# Tuning a nanobody against a mussel CUB domain protein

The target was a CUB domain-containing protein from the mussel Mytilus galloprovincialis, and the sequence used may represent just one domain of it. CUB domains are compact sandwiches of β-sheets.

Target sequence: MSPNYPSNYYDNAVISWSHRTDEGRRFVILAIVIDLEETFDWLKVYHRPDKITELASWTGTLYSENVYSRDNYVYIEFTSDGSRTSMGFQIVVFPE

The site lay mainly on β-strands, including a largely hydrophobic stretch from F89 to F94, with I32 and Y63 nearby and R25 in a loop. The binder was a nanobody, numbered here sequentially along its chain instead of by an antibody scheme.

Starting nanobody: EVQLVESGGGLVQPGGSLRLSCAASGRTSDLLMMAWFRQAPGQEREFVAGIILRTGETLYADSVRGRFTNSRDNSKNTLYLQMNSLRAEDTAVYYCAAADKDLVMIALTADDFDYWGQGTLVTVSS

Modelled complex:
């Protein structure tokens, strides 16, 4: 259980990250641990910020998951419905 | 608090090998990842190799993949970097770095790491 995720969100709180590497390379997104309130808190990986193409969607308790981006760009988003039981996640984003 | 001490740097000919060591002490049970970075003169620190402590999974920069091997001795809290087939462009100060379990690591840049050693110089020259 990760104690480090804040549980202070009341409205559709969103934290996001975007990453770009050199053309011709891709990212691997390694979810070392996901420990989120199942179905209420989500970590999602998208091709672009428009969120049309979803590459991965993680909730609940998961270990050692991964996904590859389609190109040299990736958009990652954490959402919470304001629940106080969110536990956290640890991910590594690495260009390959 | 975590302290990191590197050793093993030196002068080596192209095509040669060196093995770097990083001894970790302090509150090492909270660490998520240990890694090697390097910095050549006039450049920013760049990721070289890393190991995810929970899983043992290793990650390598493209420029060193196949030539460098990260490994760890858990009984000694020591991270090793075996560097083979060294090239002139490998010349740099090599730093050991570590990141806490409390950190969400989105990208492997120097900013993602909380603890750093003082560095050990590797010079590859004929």
């Amino acid at each position: 259980m990760s104690p480090n995720y804040p549980s202070n969100y009341y409205d559709n709180a969103v934290i996001s990250w975007s990453h770009r590497t050199d053309e011709g390379r891709r990212f691997v997104i390694l979810a070392i641990v996901i420990d989120l309130e199942e179905t209420f808190d989500w970590l999602k990986v998208y091709h672009r910020p428009d969120k049309i193409t979803e590459l991965a969607s993680w909730t609940g308790t998961l270990y050692s998951e991964n996904v590859y981006s389609r190109d040299n760009y990736v958009y990652i988003e954490f959402t919470s419905d304001g629940s106080r039981t969110s536990m956290g996640f640890q991910i590594v984003v690495f260009p390959e | 608090e975590v302290q990191l001490v590197e050793s093993g740097g030196g002068l080596v000919q192209p095509g040669g090998s060196l093995r770097l060591s990083c001894a970790a002490s302090g509150r090492t049970s909270d660490l998520l990842m240990m890694a090697w970075f390097r910095q050549a003169p006039g450049q920013e620190r760049e990721f070289v190799a890393g190991i995810i402590l929970r899983t043992g999974e290793t990650l390598y920069a493209d420029s060193v993949r196949g030539r460098f091997t990260n490994s760890r001795d858990n009984s000694k809290n020591t991270l090793y970097l075996q560097m083979n087939s060294l090239r002139a462009e490998d010349t740099a100060v090599y730093y050991c770095a570590a990141a806490d379990k409390d950190l969400v690591m989105i990208a492997l840049t120097a900013d993602d790491f909380d603890y750093w050693g003082q560095g050990t110089l590797v010079t590859v020259s004929s």

At the outset, the binder's CDR3 lay along that stretch: V104 rested on target F89, L108 rested on V92 and F94, and the backbones of K101 and I106 hydrogen-bonded to Q90 and V93, respectively. L32 in CDR1 met target I32 and Q90, while I52, R54 and L59 in CDR2 met I32, Y63 and F94, respectively. From the framework, F47 leaned on target F94 and D62 formed a salt bridge with R25.

Every structure and binding effect described here was predicted by computation, not measured. In each round, a script mutated the best design so far, called the incumbent, and the variant was compared with it. All mutations were in the binder.

## Round 1: L103N

L103, in CDR3, only grazed target Q90. Replacing it with asparagine, a polar residue of similar size, was predicted to boost binding, and the variant became the incumbent.

N103 grazed Q90 just as the leucine had, and binder L32 lost its contact with target I32, so the contacts did not explain the gain. Possibly a little-buried position was better served by a side chain that is comfortable in water.

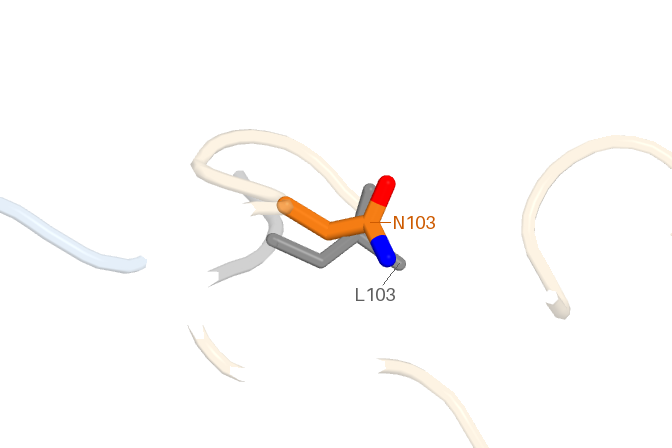
L103N is shown with the old side chain in gray and the new one in orange; target residues, blue in the close-ups, are too distant to be drawn here. Only one of the repeated predictions is pictured each time, with dashes for its possible hydrogen bonds; the description keeps to bonds found in a majority of the models.

## Round 2: L59F

In the incumbent, CDR2 residue L59 made only glancing contact with target V92. A phenylalanine in its place left predicted binding essentially unchanged, and leucine stayed.

The ring settled against V92 and F94, and binder L32 regained target I32. There was evidently room for an aromatic group, but filling it seemed to add little.

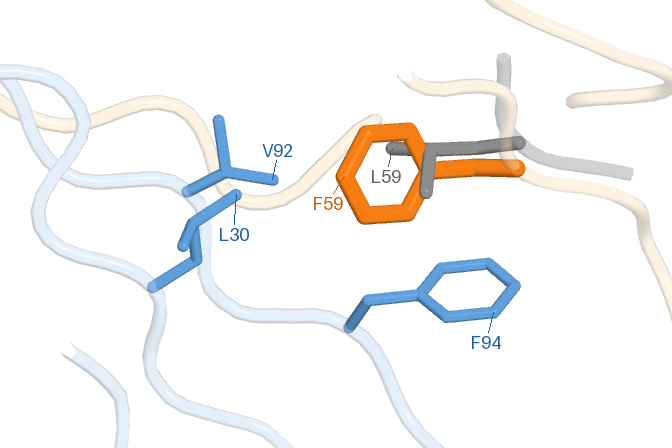
L59F is shown with target L30, V92 and F94.

## Round 3: M105I

The CDR3 methionine M105 lay against target W17, I76 and I91. The mutation M105I was predicted to diminish binding and was dropped.

Isoleucine kept W17 and I91 but no longer reached I76, although binder L32 again touched target I32. Methionine is long and flexible, whereas isoleucine is shorter and branches next to the backbone. The loss of reach into this hydrophobic patch was a likely cause.

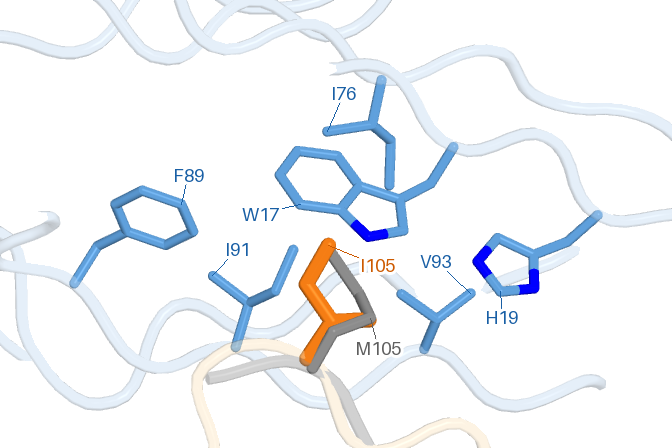
M105I is shown among target W17, H19, I76, F89, I91 and V93.

## Round 4: I52Y

I52, in CDR2, packed against target I32. With tyrosine there, binding was predicted to diminish sharply, and the incumbent stood.

The variant could not be placed on the target with confidence, so no new contacts could be read. One plausible inference was that a compact hydrophobic side chain fitted this spot and a large, rigid ring did not.

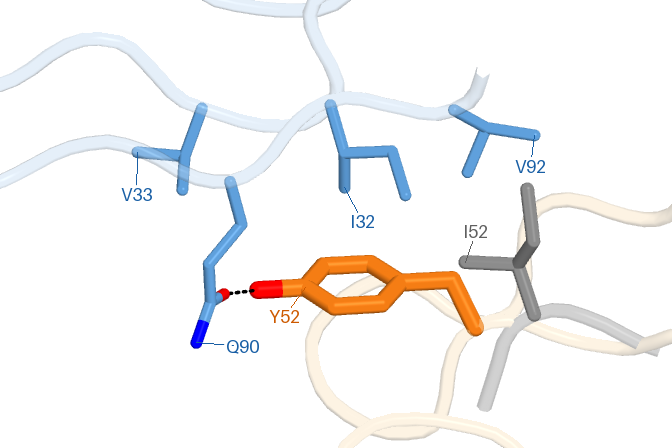
I52Y is shown with target I32, V33, Q90 and V92.

## Round 5: T55S

Binder T55, also in CDR2, just brushed target I32. Trimming it to serine made no appreciable difference to predicted binding, and the mutation was not kept.

S55 had no persistent contact with the target, while binder L32 picked up I32. The methyl group of threonine had apparently contributed little.

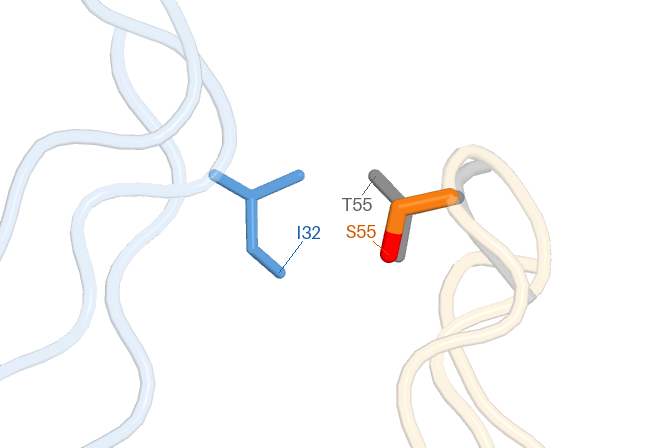
T55S is shown beside target I32.

## Round 6: R54Y

The CDR2 arginine R54 lay loosely near target I32, V33 and Y63. Binding was predicted to hold steady when it became tyrosine, so the incumbent remained.

Y54 gave up those contacts and only skimmed Q90. Since the positive charge could be removed without a clear cost, this position looked peripheral.

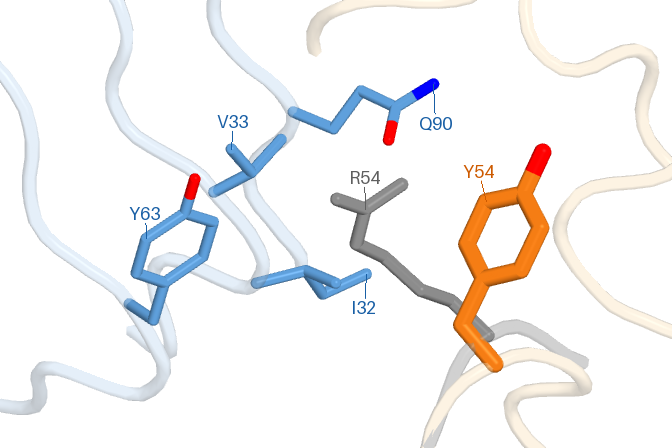
R54Y is shown with target I32, V33, Y63 and Q90.

## Round 7: M105Y

This round returned to binder M105, on target W17, I76 and I91, and substituted tyrosine. The mutation was predicted neither to boost nor to diminish binding, and methionine was retained.

Y105 preserved those contacts, added H19 and V93, and hydrogen-bonded to H19. Binder L32 and E57 also gained contact with target I32 and L30, respectively. Unlike isoleucine, tyrosine reached I76, which supported the idea that length mattered here. Its extra contacts may have been offset by the cost of burying a hydroxyl group.

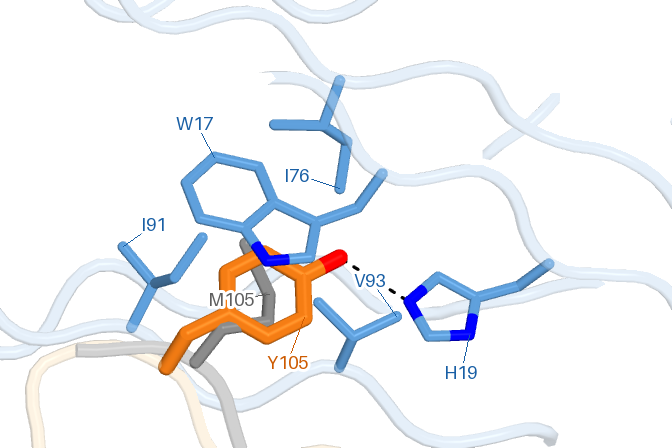
M105Y is shown among target W17, H19, I76, I91 and V93.

## Round 8: A107V

A107, in CDR3, lightly touched target H19 and V93. Enlarging it to valine left predicted binding about where it was, and the variant was set aside.

V107 pressed on H19, binder M105 gained V93, and binder L32 gained I32. Once more, closer packing did not translate into a better design.

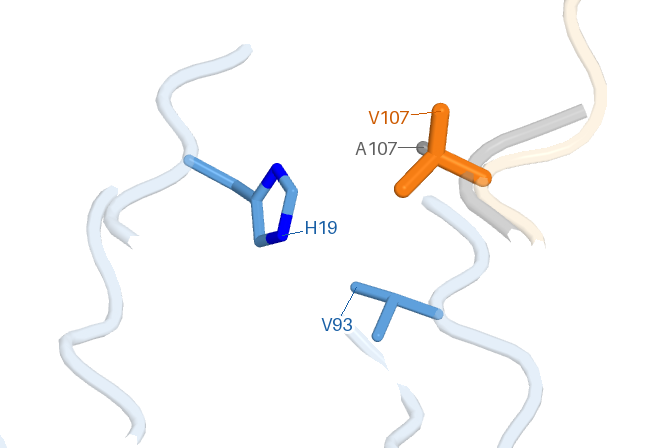
A107V is shown with target H19 and V93.

## Round 9: I106N

The backbone of binder I106 hydrogen-bonded to the backbones of target I91 and V93, pairing CDR3 with the target like adjacent strands of a sheet. I106N was predicted to diminish binding severely and was discarded.

No reliable pose emerged. Although asparagine can make the same backbone bonds, side chains influence whether such a pairing forms. A polar residue probably suited this hydrophobic strand poorly, and asparagine also favors the extended conformation less than isoleucine does.

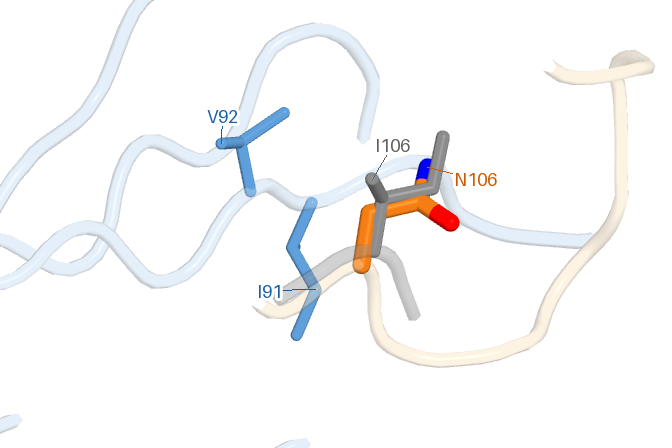
I106N is shown beside target I91 and V92.

## Round 10: I52N, I106T and L108F

These mutations replaced binder I52, which met target I32; I106, which paired with I91 and V93; and L108, which covered V92 and F94. Together they were predicted to diminish binding greatly, leaving the incumbent in place.

The complex could not be modelled confidently. Polar residues at 52 and 106 were reasonable suspects, since both positions had been sensitive, but no individual mutation could be blamed.

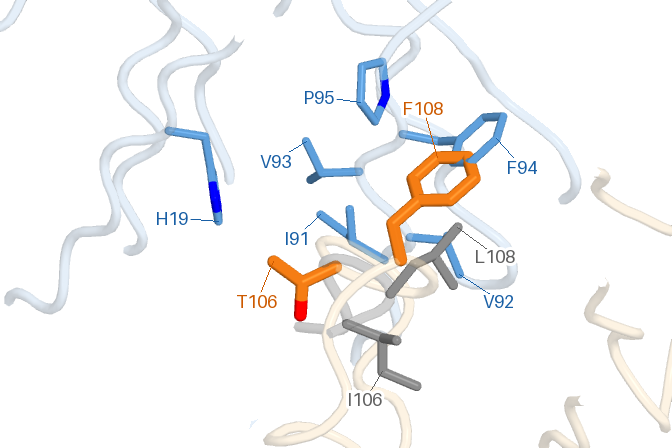
I106T and L108F are shown with the variant laid onto the earlier design's pose, near target H19 and I91 through P95.

## Round 11: L59V, N103D and L108N

Binder L59 and N103 made only marginal contact with target V92 and Q90, respectively, while L108 sat on V92 and F94. Changing them to valine, aspartate and asparagine produced a large predicted loss of binding, and none was adopted.

Again the pose was too uncertain to interpret. The variant combined a shorter side chain, a new negative charge and a hydrophobic-to-polar swap, and their effects could not be separated.

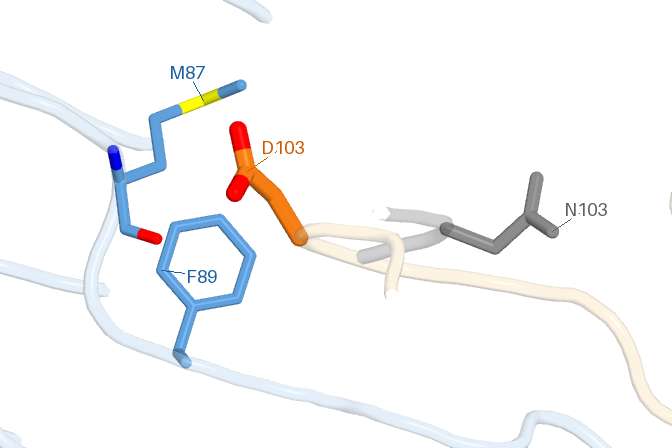
N103D is shown with the variant laid onto the earlier design's pose, near target M87 and F89.

## Round 12: L108D

Here L108, the CDR3 residue resting on target V92 and F94, was mutated on its own to aspartate. This was predicted to boost binding greatly, and the variant took over as incumbent.

D108 lay against F94 and P95, with no salt bridge to account for the gain. The surrounding interface, however, had rearranged. Binder L32 and I52 now touched target V92, and E57 touched L30. Binder L32 left Q90, K101 lost its backbone hydrogen bond to Q90, and V104 left M87.

Most tellingly, the backbone pairing with target I91 and V93 now belonged to M105 instead of I106, which had turned to face H19 and V93. CDR3 appeared to have slipped by one residue along the target strand. Aspartate, which resists burial, may have favored this new register by vacating V92 and letting other hydrophobic residues close over it.

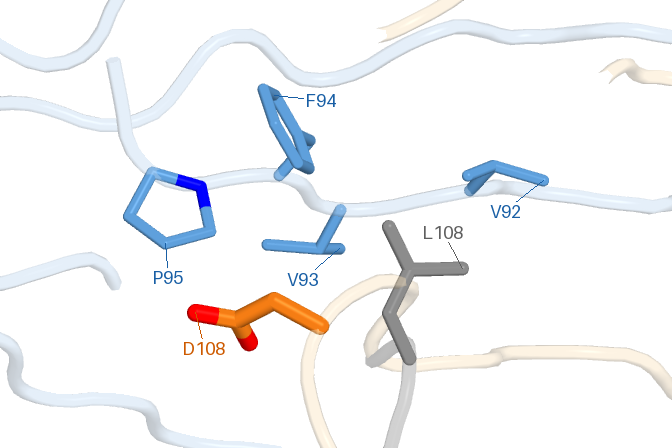
L108D is shown with target V92, V93, F94 and P95.

## Round 13: L31N, M105L and I106L

In the new incumbent, CDR1 residue L31 had no lasting target contact, M105 paired with the backbone of I91 and V93, and I106 rested on H19 and V93. The combination of L31N, M105L and I106L was predicted to boost binding further, and all three were carried forward.

L105 kept the backbone bonds and added packing against V92, while L106 kept its predecessor's contacts. N31 stayed clear of the target, and binder V104 gained I91. A snugger fit along the strand could explain the gain, as could the removal of an unused hydrophobic side chain at 31, but the credit belonged to the set.

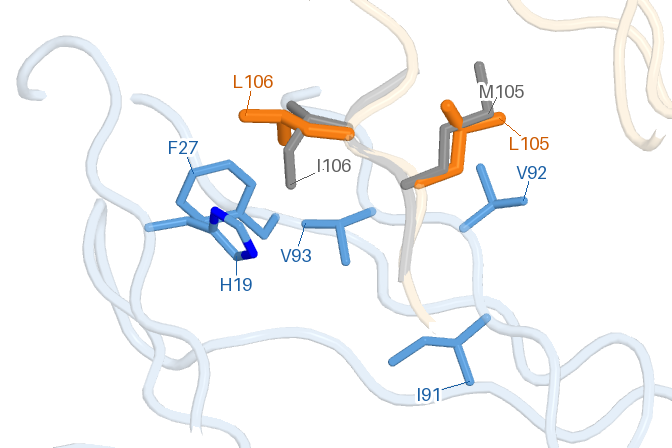
M105L and I106L are shown with target H19, F27, I91, V92 and V93.

## Round 14: R54I

By now, binder R54 rested against target I32 and V33. Isoleucine at this position had little effect on predicted binding, so arginine stayed.

I54 held on to I32 but not V33. As in round 6, the charge seemed dispensable, and a more hydrophobic side chain offered no advantage.

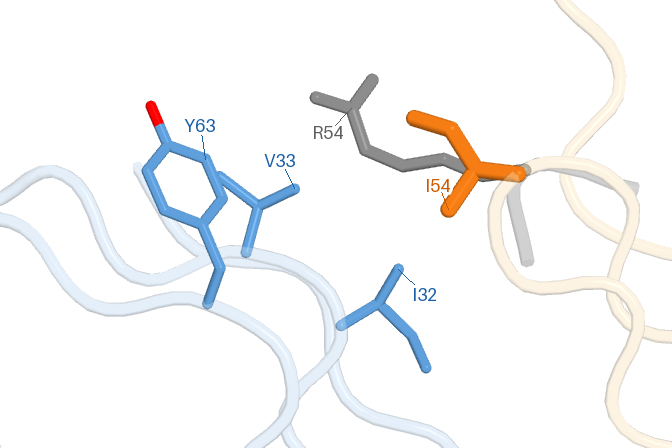
R54I is shown with target I32, V33 and Y63.

## Round 15: E57T

The CDR2 glutamate E57 leaned on target L30. Predicted binding was much the same with threonine, and the incumbent was kept.

The shorter T57 scarcely reached L30, suggesting that neither this contact nor the negative charge carried much weight.

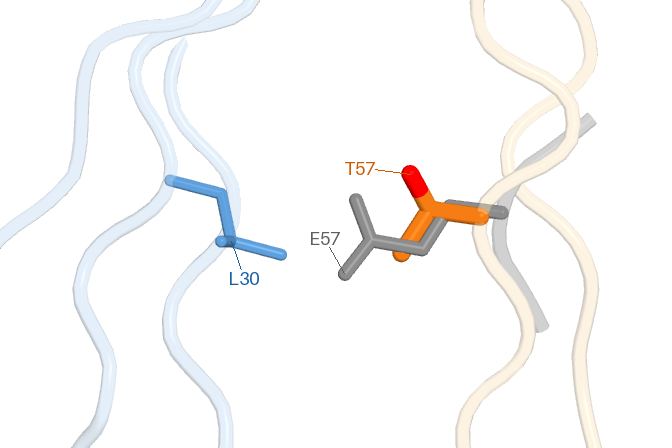
E57T is shown beside target L30.

## Round 16: D102G, V104L and D112E

Within CDR3, D102 skimmed target F89 and Q90, V104 sat on W17 and I91, and D112 made no consistent contact. Mutating them to glycine, leucine and glutamate was predicted to diminish binding drastically, and the variant was rejected.

The pose shifted, none of the new residues held a stable target contact, and binder K101 lost Q90. Glycine adds flexibility and leucine adds bulk, while even a residue away from the target can help shape a loop. The combination may therefore have disturbed the conformation of CDR3.

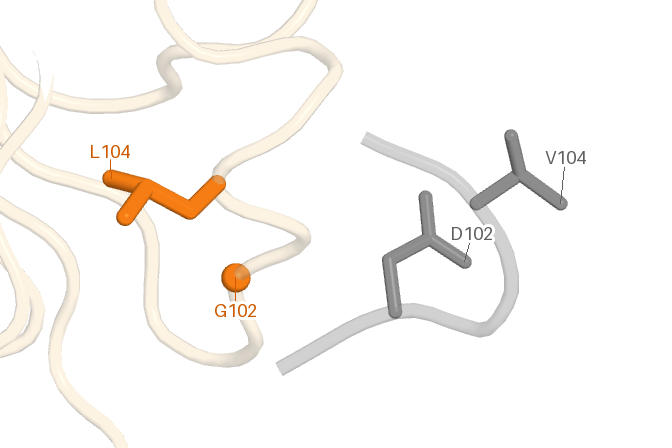
V104L and D102G are shown with the old binder laid onto the new pose, with no target residue near enough to be drawn.

## Round 17: K101L, D102G and V104L

D102G and V104L were tried again, replacing the residues near target F89 and Q90 and on W17 and I91. This time they accompanied K101L, at a lysine that lay against Q90. Binding was predicted to stay about level, and the incumbent was unchanged.

L101 touched I32 and Q90 and made a backbone hydrogen bond to Q90. G102 grazed F89 through I91, and L104 covered W17, I91 and V93. Binder N31 gained a hydrogen bond to Q90 and T55 gained I32, while R54 lost I32 and V33.

The shared mutations were thus tolerable in at least one setting. Either D112E had been harmful in round 16 or K101L compensated here, and these variants could not distinguish the two.

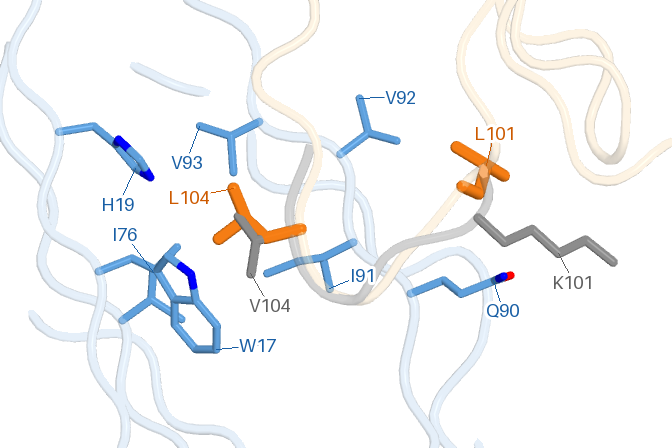
V104L and K101L are shown with target W17, H19, I76 and Q90 through V93.

## Round 18: L105Y

Binder L105 paired with the backbone of target I91 and V93 and laid its side chain on V92. Tyrosine in its place was predicted to diminish binding steeply, so leucine was retained.

No trustworthy pose was obtained. Tyrosine had been tolerated here in round 7, but position 105 then faced W17 and I76. After the apparent slip it faced V92, where binder L32 and I52 had also moved in, and the ring probably no longer had room.

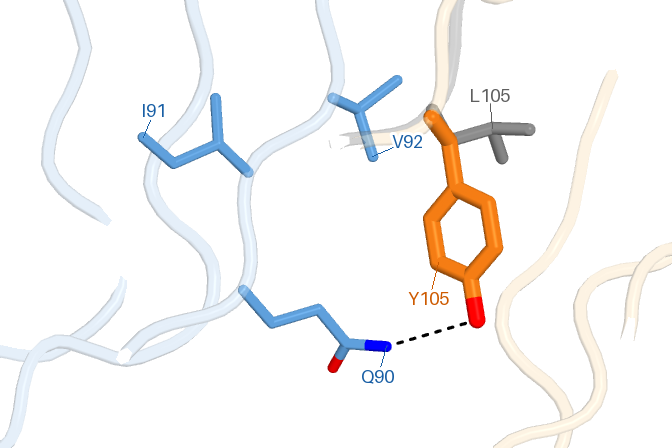
L105Y is shown with target Q90, I91 and V92.

## The final design

The best design was the one from round 13, carrying L31N, L103N, M105L, I106L and L108D. It was predicted to bind far better than the starting nanobody, and its interface was modelled with confidence.

Final nanobody: EVQLVESGGGLVQPGGSLRLSCAASGRTSDNLMMAWFRQAPGQEREFVAGIILRTGETLYADSVRGRFTNSRDNSKNTLYLQMNSLRAEDTAVYYCAAADKDNVLLADTADDFDYWGQGTLVTVSS

CDR3 ran alongside the target strand, with backbone-to-backbone hydrogen bonds from N103 to I91, L105 to I91 and V93, and A107 to V93. N103, once a marginal contact, also lay against target M87 and F89 and hydrogen-bonded to their backbone.

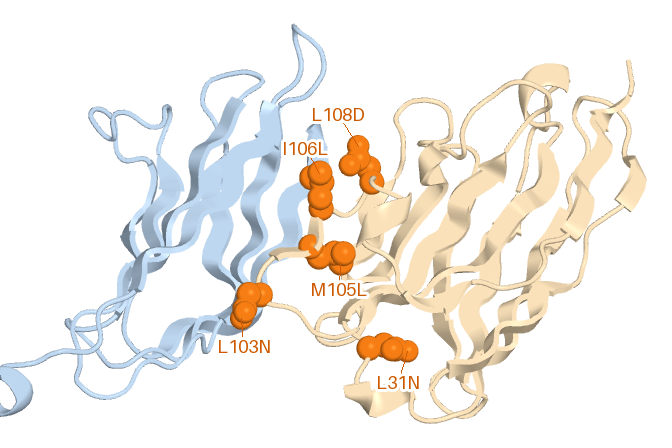
The whole final complex is shown with the target in pale blue, the binder in pale orange and the side chains that differ from the start as orange spheres.

## What this target wants from a binder

Above all, the predictions favored an extended CDR3 paired with the target backbone at I91 and V93, with hydrophobic side chains on either face. On one face, binder V104 and L106 covered target W17, I91, H19 and V93. On the other, a medium-sized aliphatic residue, L105, covered V92. Polar residues were favored at the flanks: asparagine at 103, near target M87 and F89, and aspartate at 108, near F94 and P95.

Outside CDR3, the predictions favored keeping the compact I52 against target I32 and V92. Binder F47 and L59 on F94, and the salt bridge from D62 to R25, were present in both the starting and final models, though F47 and D62 were never varied. Positions 54, 55 and 57 tolerated the substitutions tried, and extra bulk at 59 or 107 brought no predicted benefit.

The predictions argued against a large ring at 52, and against asparagine or tyrosine at whichever position paired with both I91 and V93. Because that role passed from 106 to 105, a side chain was best judged by the target surface it faced in the current pose.